Designing a small helical binder for a DUF1893 protein

The target is a DUF1893 domain-containing protein from Tissierellia, possibly just one domain of it. The site spans a helix near the N-terminus and neighboring strands and loops, with a mix of charged, polar and hydrophobic side chains.

Target: MKDLILAKDHLLEHQLNFVLVRDNQVLKTSKDRGIRPILNAYRDNSLNFKDSCLADRVIGKAAAMFLISGGIKSLYTDLISDVAYELLRARGIQVEYGEKVPNILNQEGNDLCPMEKLSSDARDLEDLIEKIEIFLGINTRKECIS

Starting binder: QSALEEAEYWFKRYNRMAYKAGSPDGERYYRLWAYRYRLIYRYLEGELSDEEFRRRIRSVERELQ

Predicted starting complex, target first:
Amino acid sequence: MKDLILAKDHLLEHQLNFVLVRDNQVLKTSKDRGIRPILNAYRDNSLNFKDSCLADRVIGKAAAMFLISGGIKSLYTDLISDVAYELLRARGIQVEYGEKVPNILNQEGNDLCPMEKLSSDARDLEDLIEKIEIFLGINTRKECIS
Amino acid sequence: QSALEEAEYWFKRYNRMAYKAGSPDGERYYRLWAYRYRLIYRYLEGELSDEEFRRRIRSVERELQ
């Protein structure tokens, strides 16, 4: 409860897009949009989501899968998709949100957010990570032939 | 109540505007307005003292100048 309030208030007060809190301490923040802050925190060997509270602006299915795998305790978000909410609640994760929507759309409002498309096609978390990293260009760098 | 509902309504509306913003400056502007209504909500809910509310509201208003 206290850590979730700290994460939410810190996110909102400082106009951030990502805040991770554990044991009354802000562990990480970011102003980066989209999935990158969650992916980066998930991949950070010195940092994890276990027993932590997160505040983030938009949570879709992809984000939810990372948070569940990382053992997140609770989260706040301005906007969450129906499927992300159901996945998190099925795992007993406390979720506070501003708005819940059927689907998270792109900025133009005329199509699904790219992360929603990738997550709908993913078979499991490892498949999802691969798809996201290809989309973002991360694994392409690792697989360079030249 | 009606005042709480109005504060919550504008908080959500400004967050949507921030999501749709076409520039970093526009996004920040809408985030500050959303935070202003978040503070109003917390004050109306009784979470913030008069002094704390005025202090935080003044800080947001300076950022909006």

Every structure and binding effect here is computed, and none is measured. Each mutant is built on and compared with the working design, the best so far. Substitutions always refer to the binder, which starts with no reliably modelled position on the target.

The first mutant is N15F+L32A, in helices 1 and 2, where neither old residue has a known partner. These substitutions reduce predicted affinity. The binder still doesn't settle, so no contact explains the drop.

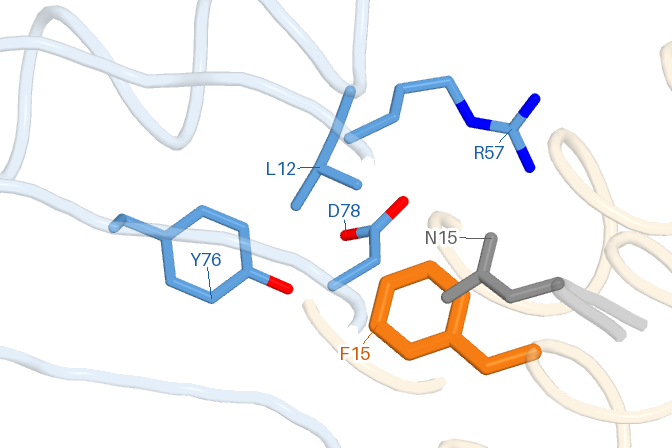
N15F near target Leu12, Arg57, Tyr76 and Asp78, with the old side chain gray, the new one orange and target residues blue. Dashes in these pictures mark polar contacts in a single prediction; the description keeps to bonds found in a majority of the models.

Next is R31N+R42W, removing two unplaced arginines from helix 2. Predicted affinity: worsened. Losing positive charge might matter, but the docking stays too uncertain to tell.

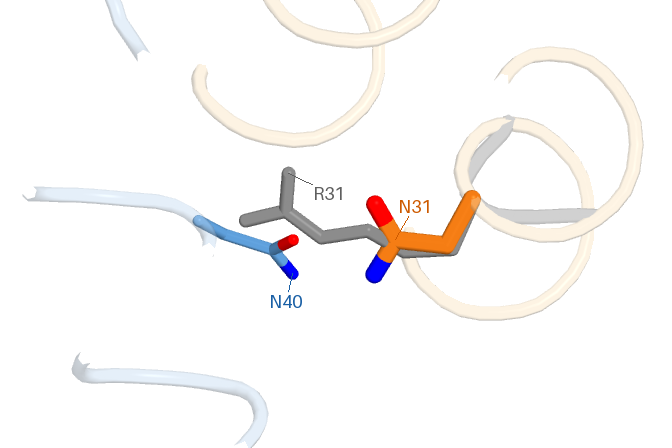
R31N near target Asn40, with the old binder overlaid on the new pose.

E27S+L32I removes an acid and swaps in a beta-branched side chain, both in helix 2 and without established contacts. My guess from the modelling is that it weakens binding. Isoleucine suits helices less than leucine does, though no clear interface emerges to test that explanation.

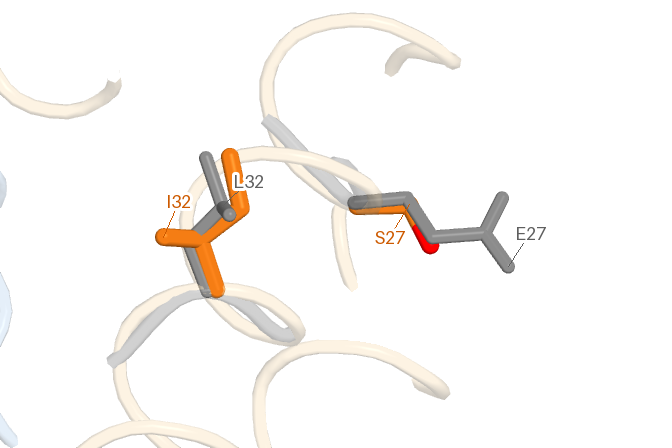
E27S+L32I, overlaid, with no target residue close enough to draw.

K12L+R31Q replaces a basic residue in each of the first two helices, neither with a defined partner. The pair reduces predicted affinity. Placement remains unresolved, and I can't separate the two effects.

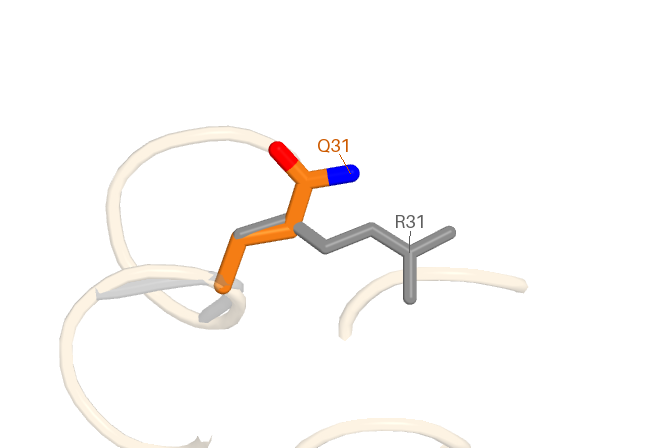
R31Q, overlaid, with no target residue in range.

R16I+R42F trades two unplaced arginines for hydrophobic residues. Computed affinity: down. The added greasy surface yields no dependable binding mode, and the working design is still the starting sequence.

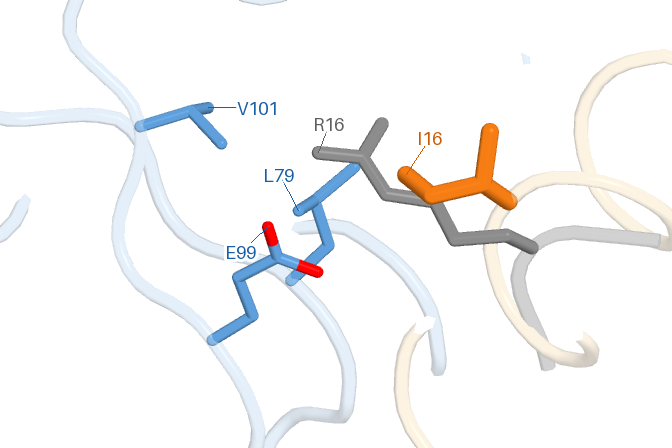
R16I near target Leu79, Glu99 and Val101.

K20R+R38Y changes a lysine in helix 1 and an arginine in helix 2, again with no known contacts. I expect this to strengthen binding greatly, and it becomes the working design. A defined complex appears: binder Tyr38 lies against target Lys8, Asp9 and Leu12 and hydrogen bonds to Asp9, while binder Arg20 only grazes target Gln107. Tyrosine offers a flat packing surface plus a hydroxyl, and removes a positive charge near target Lys8. That makes it the likelier contributor, although neither substitution is tested alone.

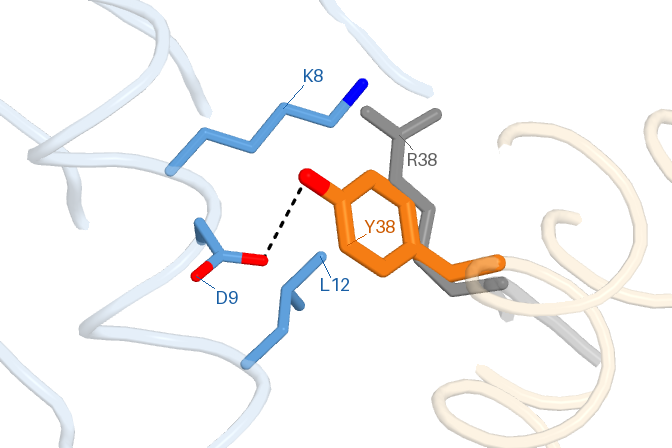
R38Y with target Lys8, Asp9 and Leu12.

Y19A+Y35V shrinks two tyrosines. In helix 1, Tyr19 rests on target Val58 and Leu79 and hydrogen bonds to the backbone of Leu105; in helix 2, Tyr35 covers target Leu12 and Glu13. These substitutions sharply reduce predicted affinity. The defined complex is lost, probably because small side chains cannot replace the buried surface of one or both rings.

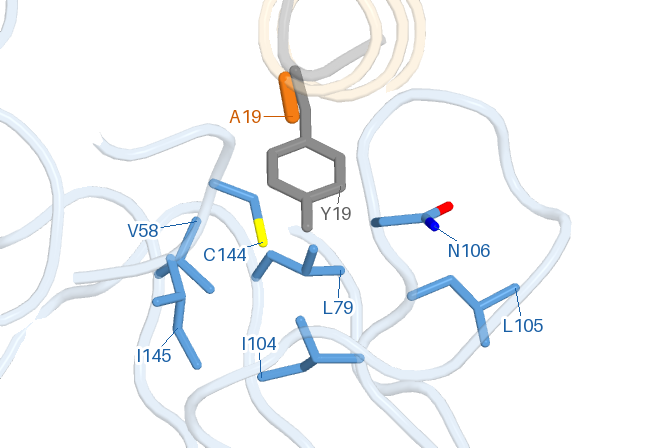
Y19A overlaid among target Val58, Leu79, Ile104, Leu105 and Asn106.

N15S+E27Y alters Asn15, which sits against target Asp78, and Glu27, which forms a salt bridge with target Arg33. Predicted affinity: worsened. Ser15 makes a backbone hydrogen bond with target Arg57, and Tyr27 leans on target Arg33 and hydrogen bonds to Asn17. Other contacts shift too, with binder Tyr19 leaving target Leu79. I suspect the new hydrogen bonds don't repay the lost charge pair.

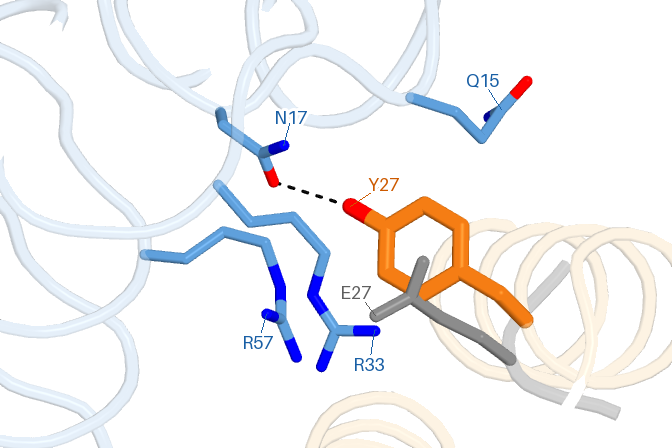
E27Y with target Gln15, Asn17, Arg33 and Arg57.

P24D+R31K changes helix 2. Pro24 has no lasting target contact, while Arg31 hydrogen bonds to target Asn17 and lies on Arg57, close to the positive charges of both Arg57 and Arg33. My guess from the prediction is that binding strengthens, and both substitutions carry forward. Lys31 keeps the Asn17 and Arg57 contacts, adds packing on target Gln15 and no longer crowds Arg33, plausibly easing repulsion. Elsewhere, binder Lys12 reaches target Glu99 and Tyr19 leaves Leu79. Asp24 makes no steady contact, but an acid can stabilize the start of a helix.

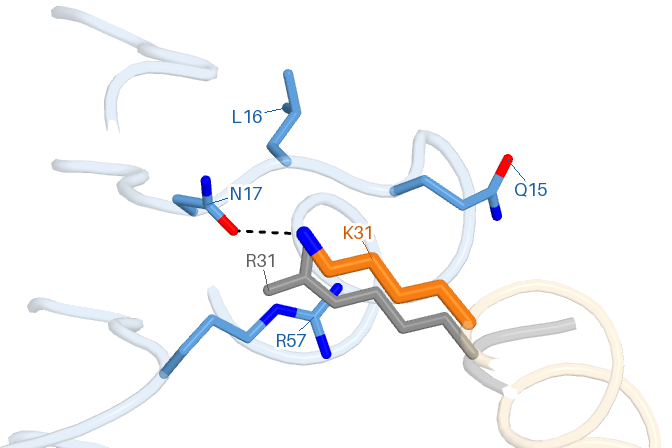
R31K with target Gln15, Leu16, Asn17 and Arg57.

K12L+E63K replaces Lys12, resting on target Glu99, and Glu63 in helix 3, which just brushes target Gln15. The pair enhances predicted affinity and joins the working design. Binder Leu12 now sits on target Gly98, whose lack of a side chain leaves room for close packing. Lys63 skims target Glu13 and Gln15, where a positive charge may suit the nearby acid. K12L also appeared in an earlier, poorer mutant, so its value may depend on an established interface, or Lys63 may supply the gain.

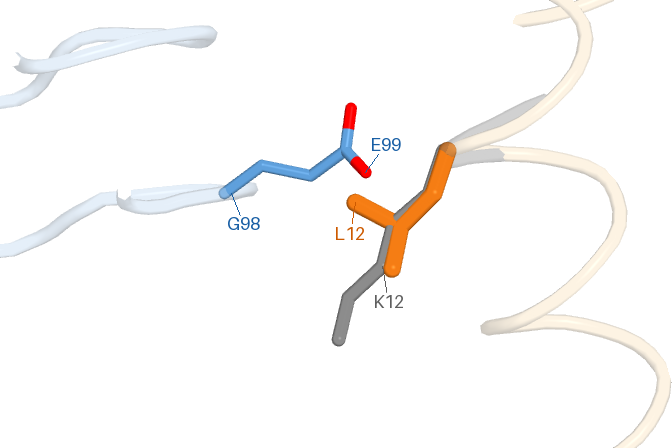
K12L with target Gly98 and Glu99.

E27D+L32F shortens the acid paired with target Arg33 and enlarges the leucine lying on target Gln15. Predicted affinity: much worse. Asp27 keeps the salt bridge and Phe32 still meets Gln15, so the contacts don't explain the loss. Aspartate's lower helix propensity or the ring's bulk could be responsible.

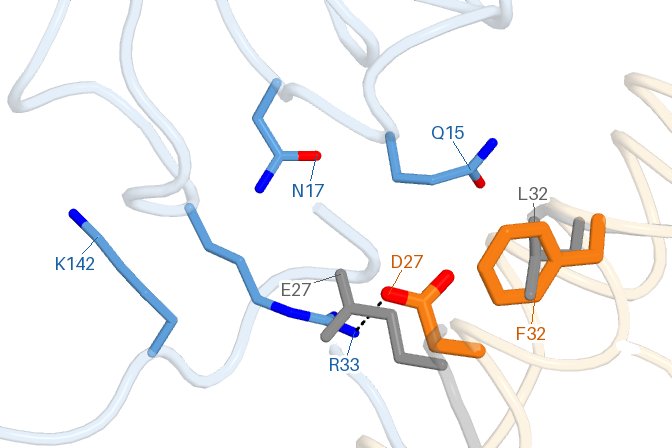
E27D+L32F with target Gln15, Asn17, Arg33 and Lys142.

D24W+K31L changes Asp24, which is clear of the target, and Lys31, which touches target Gln15, Asn17 and Arg57. I expect far weaker binding. The model can no longer place the binder reliably. Leucine removes a like charge but cannot hydrogen bond to Asn17, and seems a poor fit for this polar patch. The bulky tryptophan may also interfere.

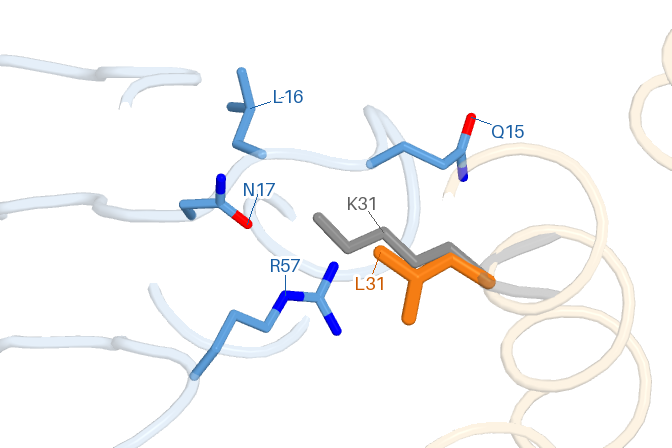
K31L overlaid beside target Gln15, Leu16, Asn17 and Arg57.

R20S+D24A trims Arg20, now hydrogen bonded to the backbone of target Glu108, along with the noncontacting Asp24. These substitutions are about neutral for predicted affinity and aren't kept. Ser20 bonds to the backbone of target Gln107 instead, binder Tyr19 gains target Asn106, and Tyr38 loses its packing on target Asp9. Apparently neither Arg20 nor Asp24 is essential, which points toward position 31 in the earlier mutants that changed both 24 and 31.

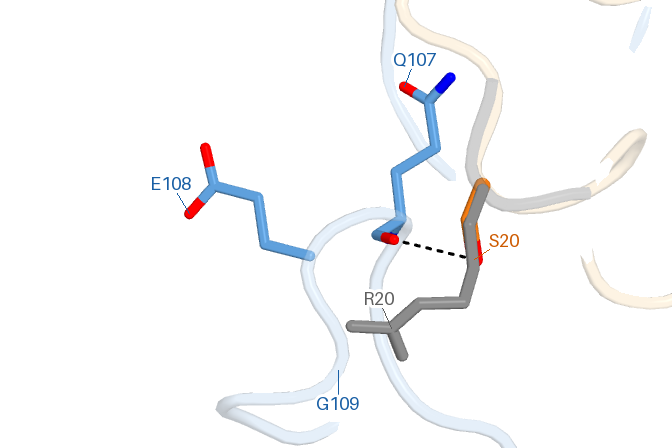
R20S with target Gln107, Glu108 and Gly109.

Y19M+Y35K puts long, flexible chains in place of Tyr19, on target Val58 and the Leu105 backbone, and Tyr35, on target Leu12 and Glu13. Computed affinity: far lower. Once again the binder has no well-defined position. Methionine lacks the hydroxyl, and any attraction between lysine and Glu13 fails to compensate. Length alone seems no substitute for the rings, though the two only ever change together.

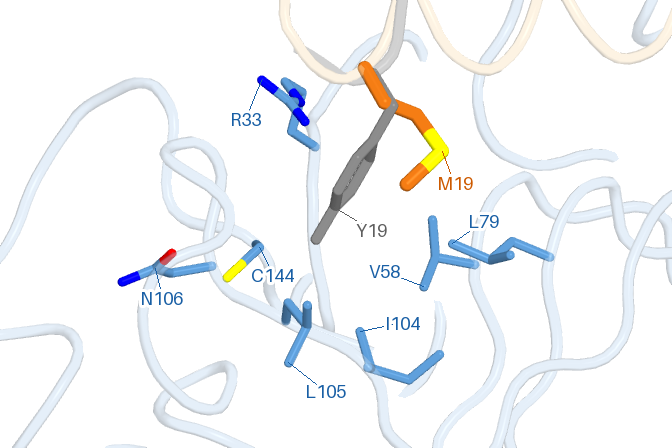
Y19M overlaid among target Arg33, Val58, Leu79, Ile104 and Leu105.

E6R+E61D changes glutamates in helices 1 and 3, neither in steady contact with the target. My guess from the calculation is that it strengthens binding, so both are kept. The new residues stay off the interface too, leaving the gain unexplained by contacts. Overall charge or the binder's own fold may play a part.

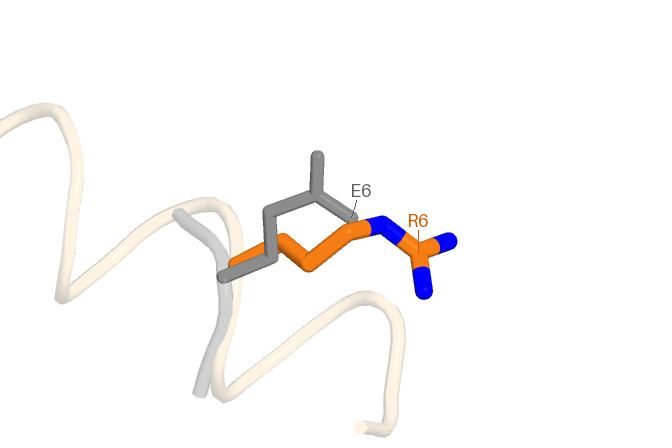
E6R, with no target residue near enough to show.

N15S+R28Q alters Asn15, against target Asp78, and Arg28, at the fringe of target Gln15. The pair is roughly neutral for predicted affinity and is set aside. Ser15 hardly reaches Asp78, while Gln28 sits more fully on Gln15, so small changes may cancel.

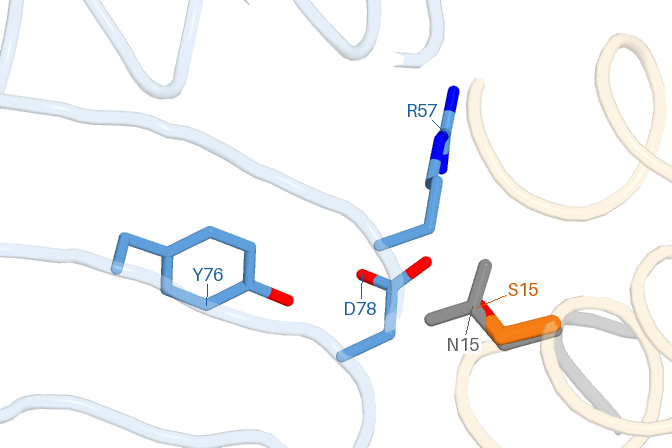
N15S with target Arg57, Tyr76 and Asp78.

N15S+S59K again shortens the asparagine on target Asp78, and replaces Ser59, a helix 3 residue with no regular partner. Predicted affinity: about maintained, and the working design stands. Ser15 still contacts Asp78, and Lys59 forms a salt bridge with target Glu13, perhaps too exposed to add much. Serine seems tolerable at 15, which makes E27Y the likelier cause of the drop with N15S+E27Y.

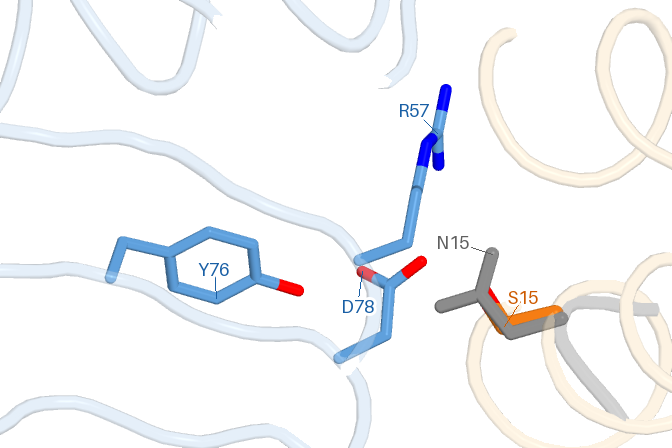
N15S beside target Arg57, Tyr76 and Asp78.

The best design overall carries E6R+K12L+K20R+P24D+R31K+R38Y+E61D+E63K. It has a confidently modelled interface and is predicted to bind far better than the start.

Final binder: QSALERAEYWFLRYNRMAYRAGSDDGERYYKLWAYRYYLIYRYLEGELSDEEFRRRIRSVDRKLQ

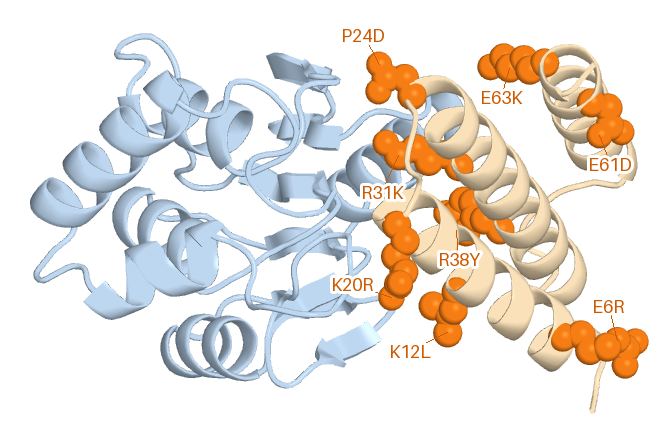
The final complex, with the target pale blue, the binder pale orange and side chains that differ from the start as orange spheres.

The predictions favor a binder that covers two patches with aromatic rings. On the target's helix, binder Tyr38 meets Lys8, Asp9 and Leu12 and hydrogen bonds to Asp9, while binder Phe11 and Tyr35 also cover that leucine. At the other patch, binder Tyr19 lies on target Val58 and Ile145 and hydrogen bonds to the backbones of Leu105 and Ile145.

Around those rings, the models favor a polar chain such as lysine at binder position 31 to reach target Asn17, and leucines at 12 and 32 against target Gly98 and Gln15. Salt bridges join binder Glu27, Arg16 and Arg42 to target Arg33, Glu99 and Asp9, respectively. Binder positions 15 and 20 accept serine, and 24 accepts alanine.

The predictions argue against replacing Tyr19 and Tyr35 with small or flexible side chains, putting leucine at 31, or disturbing Glu27 and Leu32. Since every mutant carries two substitutions, advice about any single position remains an inference.